# A minibinder against the TFE helix-turn-helix domain

The target is the HTH TFE/IIEalpha-type domain of transcription factor E from Methanococcus maripaludis.

Target sequence: ENPLIQQVLFEIMDEDVVGFDVLSVLINTNEVTDDEISRQLDVKLNNIRRILYKLYEARLVDYNREKDEETNWYTYTWKPSLEKVP

Starting binder, 66 residues: MPSAEEVSAVLFQMSPDELRQAIAANEALEAQVRGNNELSKKQRRKAVRYIKKIIEVAKLLLKKLQ

A model of the two together, with the target as the first chain:
């Protein structure tokens, strides 16, 4: 009956559901690679990366970057931005 | 129209008592959506899924803060 509630429900996007899922994985695991998140959620890696950068811009997640000395490729691990969490 | 990041930013700032209140409020909203016959079945499922994800994040945050 409330038109505003109906409008909000129509504008819910699958990307927002995945965004919540990414955060849940990060909060539960504390640190995980983008590849691992993609595998757990069965979502294409490029979509996971785009969502992670949106969450990073919102200051909800942080990342750490390590260089593989043998290949010179970088590995990115992601974590929730929870300063007081062990 | 709140995005996942907008909703989560609010949740990340909440105290444990505020998180408990948010969980209860969203559980009530879920029940209201499930009973809303003015929505299609697809719309109800989509809304319930969204609300359940908010509850899940809030519960995980609450667990980390306790």
């Amino acid at each position: 009956e409330n038109p505003l509630i109906q409008q909000v429900l129509f504008e819910i996007m699958d990307e927002d559901v995945v965004g919540f899922d990414v955060l849940s994985v990060l909060i539960n695991t504390n640190e995980v690679t983008d590849d691992e998140i993609s595998r757990q959620l069965d979502v294409k890696l490029n979509n996971i990366r785009r969502i992670l950068y949106k969450l990073y811009e919102a200051r909800l997640v942080d990342y750490n970057r390590e260089k593989d000395e043998e290949t010179n490729w970088y590995t990115y691990t992601w974590k929730p931005s929870l300063e007081k969490v062990p | 129209m709140p995005s996942a990041e907008e909703v989560s930013a609010v949740l990340f700032q909440m105290s444990p008592d505020e998180l408990r209140q948010a969980i209860a409020a969203n559980e009530a909203l879920e029940a209201q959506v499930r009973g809303n016959n003015e929505l299609s079945k697809k719309q109800r499922r989509k809304a319930v899924r969204y609300i359940k994800k908010i509850i899940e994040v809030a519960k995980l945050l609450l667990k980390k803060l306790q």

The site is mostly helical. Target F20 lies beside the acidic D16 and D21, with hydrophobic target residues on either side: L9 and I12 in one direction, and I27, L60 and L82 in the other. The binder meets this surface mainly with its first and third helices.

All structures and outcomes here are computed, and none has been confirmed by experiment. Each step mutates the template, meaning the best design so far.

## 1. A4E/Y50V/L60Q

A4E/Y50V/L60Q comes out behind the starting design in the prediction and is dropped. Binder E4 loses alanine's backbone hydrogen bond to target D16 and puts an acid beside that aspartate. Binder V50 reaches target L9 and I12 but gives up tyrosine's contact with F20, while binder Q60 keeps target I27 and trades S24 for N28. Charge repulsion and poorer cover of F20 are both plausible costs.

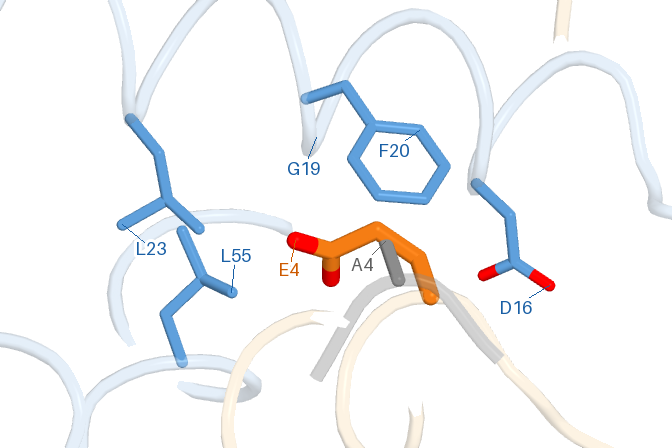
A4E, with the old side chain in gray, the new one in orange, and target D16, G19, F20, L23 and L55 in blue. Dashes in these pictures mark polar contacts in a single prediction; the description keeps to bonds found in a majority of the models.

## 2. L39F/Q43F

The prediction puts L39F/Q43F behind, so the template stays. In the binder's loop, L39 rests against target L9, whereas F39 only grazes target E1. On the third helix, F43 extends glutamine's contact with target F10 to L9 and M13. The wider hydrophobic contact may fail to repay the loss of the leucine, though neither mutation is tested alone.

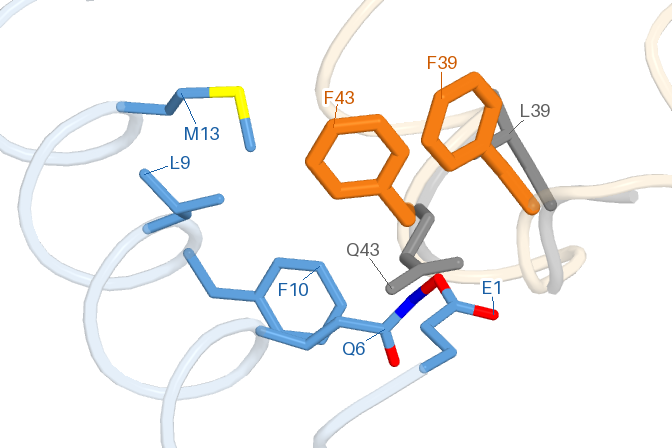
Q43F and L39F near target E1, Q6, L9, F10 and M13, with the old binder laid onto the new pose.

## 3. M1S/F12S/L39S/V57H

With M1S/F12S/L39S/V57H, the design comes out far behind in the prediction and is discarded. Binder F12 spans target I27, L60 and L82, but serine only brushes L60. Binder S1 lets go of target V8, S39 lies against target L9 and F10, and H57 brings a polar ring to target F20 and L23. The whole binder also shifts. Uncovering the hydrophobic patch beneath F12 is a likely cost, but the other mutations may contribute.

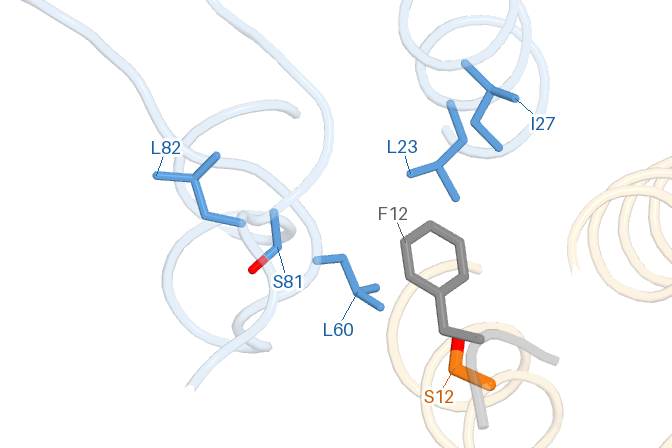
F12S with target L23, I27, L60, S81 and L82.

## 4. S8V/K46V/K53D

S8V/K46V/K53D falls far behind in the prediction and is not kept. The binder can no longer be placed reliably, so only the old contacts offer clues. In the template, binder S8 sits against target L60, and K46 hydrogen-bonds to the backbone of target I12. Binder K53 lies across target V17 and F20 and forms a salt bridge with D21. Aspartate would shorten that side chain and could turn the attraction into repulsion.

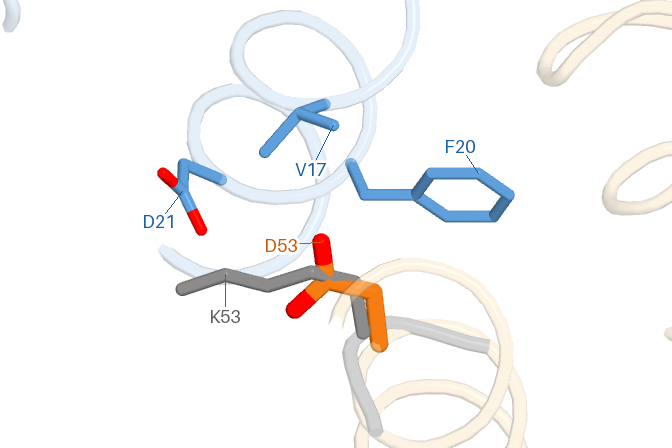
K53D with target V17, F20 and D21.

## 5. A4M/V10A/A47T/L60Q

A4M/V10A/A47T/L60Q comes out about level in the prediction, leaving the template unchanged. Binder M4 reaches target L55 but loses the backbone hydrogen bond to D16. Binder Q60 gains a hydrogen bond to target S24 while losing I27. Binder T47 meets target L9 as alanine does, and position 10 stays off the interface. Gains and losses may cancel, or each may be small.

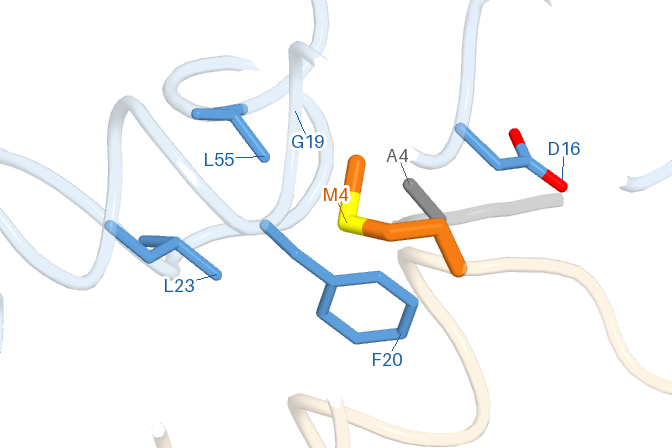
A4M with target D16, G19, F20, L23 and L55.

## 6. S8V/R49D/V57S

The prediction leaves S8V/R49D/V57S far behind, and the template stands. No dependable binding arrangement emerges. In the template, binder S8, R49 and V57 contact target L60, V17 and F20, respectively. A branched valine might crowd position 8, D49 brings negative charge toward an acidic stretch of the target, and S57 offers F20 less hydrophobic surface. Any of these could be responsible.

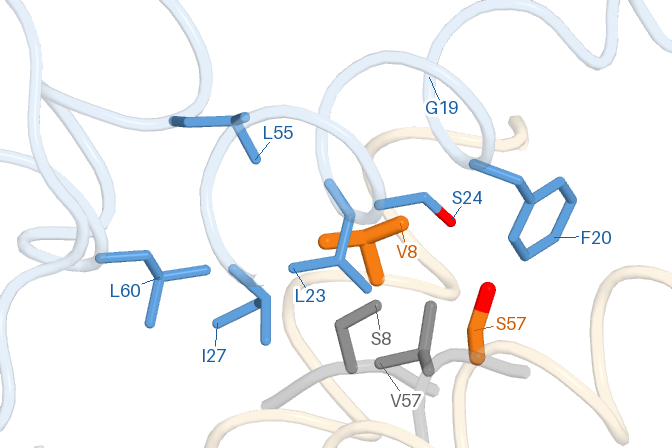
S8V and V57S with target residues including F20, L23, I27 and L60.

## 7. S8V/K53F

S8V/K53F comes out far behind in the prediction and is set aside. The binder's placement is again uncertain. Phenylalanine cannot reproduce the salt bridge from binder K53 to target D21. However, every variant carrying S8V loses a reliable pose, including the one that keeps K53. Valine at binder position 8 is therefore suspect, although it is never isolated.

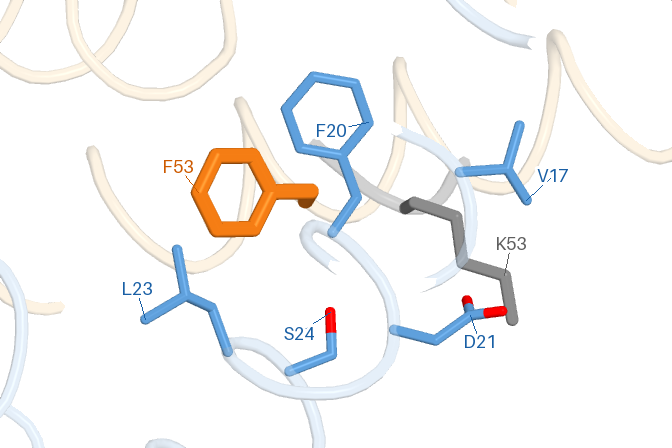
K53F with target V17, F20, D21, L23 and S24.

## 8. A4F/S8W/N36K

A4F/S8W/N36K lands far behind in the prediction and is dropped. There is no trustworthy pose to inspect. In the template, the small binder residues A4 and S8 face target G19 and L60, respectively, while binder N36 makes no lasting contact. Large rings on this face may hold the first helix away from the target, even though a flexible methionine fits at position 4.

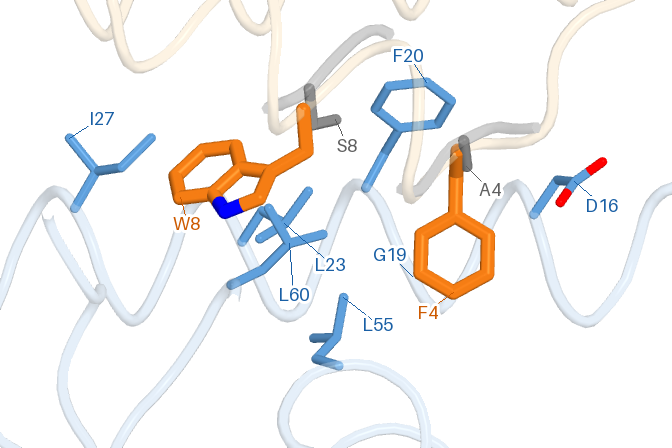
A4F and S8W near target D16, G19, F20 and L60, with the old binder laid onto the new pose.

## 9. S8A/F12M/K46L/A47M

In the prediction, S8A/F12M/K46L/A47M comes out far behind, so the template remains. Binder A8 still meets target L60. Binder M12 also keeps that contact and adds target S81, but loses I27 and L82. Binder L46 exchanges the hydrogen bond to target I12 for contact with F10 and M13, and binder M47 leaves target L9 and only skims M13. As in step 3, poorer cover of the patch under position 12 may contribute.

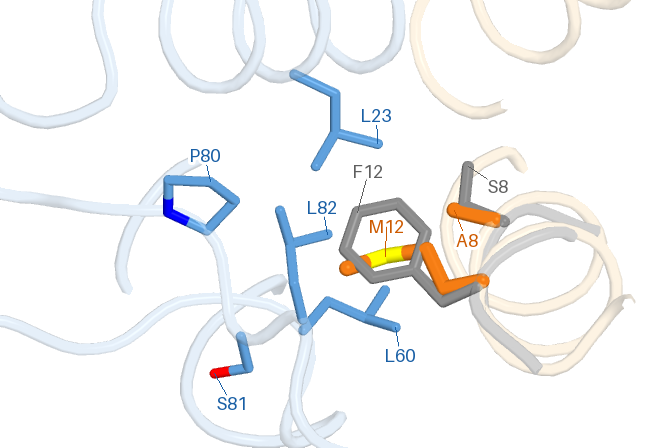
F12M and S8A near target L23, L60, P80, S81 and L82, with the old binder laid onto the new pose.

## 10. S3N/K46H

S3N/K46H is roughly even with the template in the prediction and is not adopted. Either residue at binder position 3 makes only glancing contact with target D16. Binder H46 loses the hydrogen bond to target I12 and rests against M13 instead. That bond thus appears replaceable, and its loss alone is unlikely to explain steps 4 and 9.

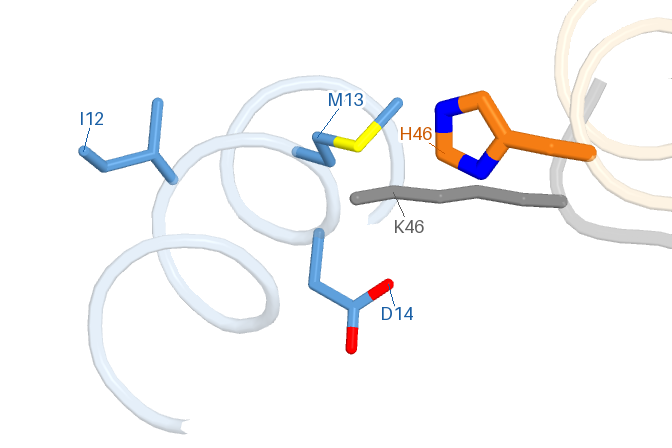
K46H with target I12, M13 and D14.

## 11. A9K/A47T/E56K

A9K/A47T/E56K comes out ahead in the prediction and becomes the template. Binder A9 hardly reaches target L60, whereas the longer K9 lies against target A58. E56K removes a binder acid close to target D21 and adds contact with target S24. Binder T47 loses target L9 and has only faint contact with M13. Better charge matching with an acidic surface is a reasonable explanation, though the credit belongs to the set.

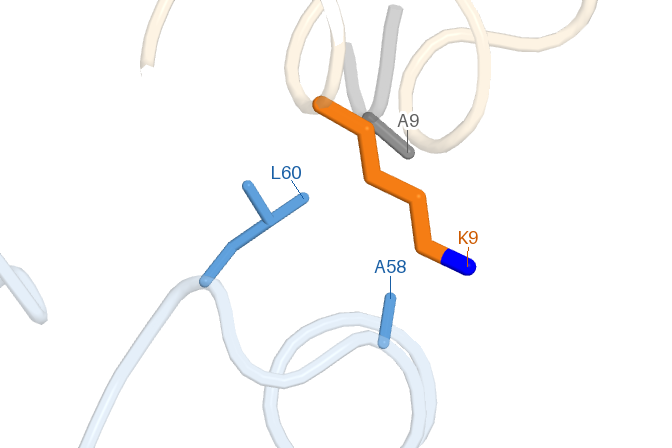
A9K with target A58 and L60.

## 12. A4M/E5I/V10A/K42R

The prediction puts A4M/E5I/V10A/K42R ahead, and all four mutations carry forward. Binder M4 adds target L55, this time keeping the backbone hydrogen bond to D16. Binder I5 preserves contact with target K54, L55 and A58, giving up a salt bridge to K54 but removing an acid near D16. Binder R42 meets target F10 as lysine does, and binder A10 stays off the interface. Reduced repulsion and added hydrophobic contact may together outweigh the lost bridge.

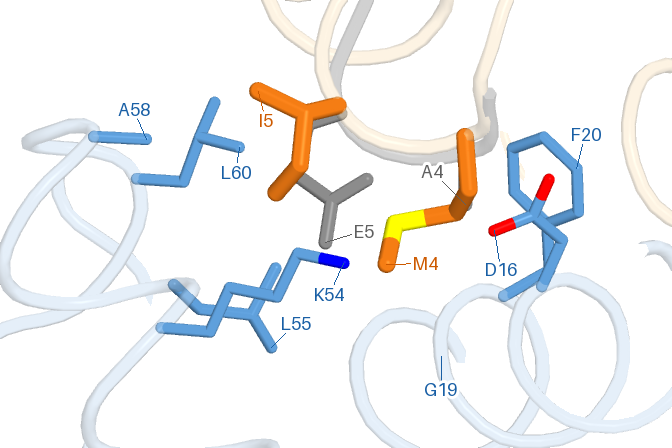
A4M and E5I with target residues including D16, F20, K54, L55 and A58.

## 13. M4S/I5Y

M4S/I5Y comes out behind in the prediction, so the template keeps M4 and I5. Binder S4 adds a hydrogen bond to target D16 but loses G19 and L55. Binder Y5 retains isoleucine's neighbors and hydrogen-bonds to target E15. Such bonds compete with water, and here they may be worth less than methionine's hydrophobic contact.

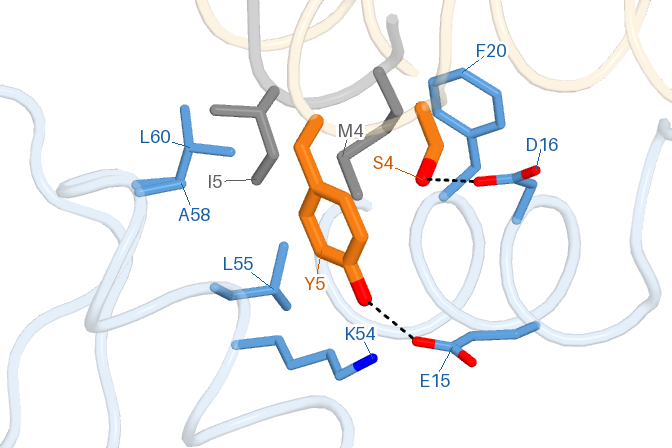
I5Y and M4S with target residues including E15, D16, K54, L55 and A58.

## 14. E27Q/I54L

With E27Q/I54L, the design comes out ahead in the prediction, and both mutations are kept. Binder position 27, on the second helix, has no persistent target contact before or after, and binder L54 meets target F20 as isoleucine does. Elsewhere, binder M1 gains target E15 and I51, binder F12 gains target L23, and binder I5 loses target A58. The contacts at the mutated positions do not explain the improvement.

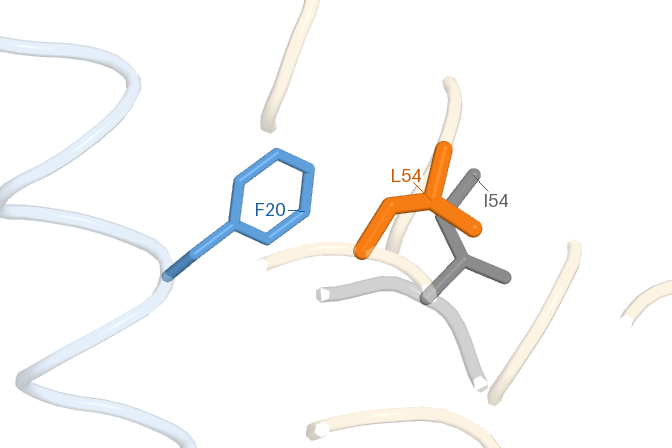
I54L with target F20.

## The resulting design and what the target wants

The best design is the template after step 14, which comes out far ahead of the start in the prediction and has a confidently modelled interface. It carries A4M/E5I/A9K/V10A/E27Q/K42R/A47T/I54L/E56K.

Final sequence: MPSMIEVSKALFQMSPDELRQAIAANQALEAQVRGNNELSKRQRRKTVRYIKKLIKVAKLLLKKLQ

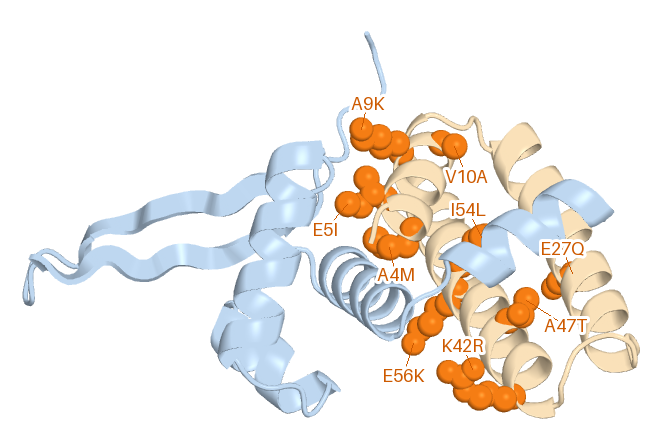
The final complex, with the target in pale blue, the binder in pale orange, and side chains that differ from the start as orange spheres.

Because every step combines mutations, preferences at single positions are inferences. The predictions favor hydrophobic cover of target F20, supplied by binder M4, V7, Y50, L54 and V57. They also favor phenylalanine at binder position 12, spanning target L23, I27, L60 and L82. Binder L60 and L61 add cover to target I27, and binder L39 holds target L9.

Near the target's acids, the favored binder keeps K53 for its salt bridge to D21, replaces the glutamates at positions 5 and 56 with isoleucine and lysine, and adds K9. It also retains a small serine at position 8, while position 46 appears to tolerate histidine.

The predictions argue against binder acids at positions 4, 49 and 53, branched or bulky residues at 8, and loss of the aromatic rings at 12 and 50. They also give no support to trading hydrophobic contact for extra hydrogen bonds.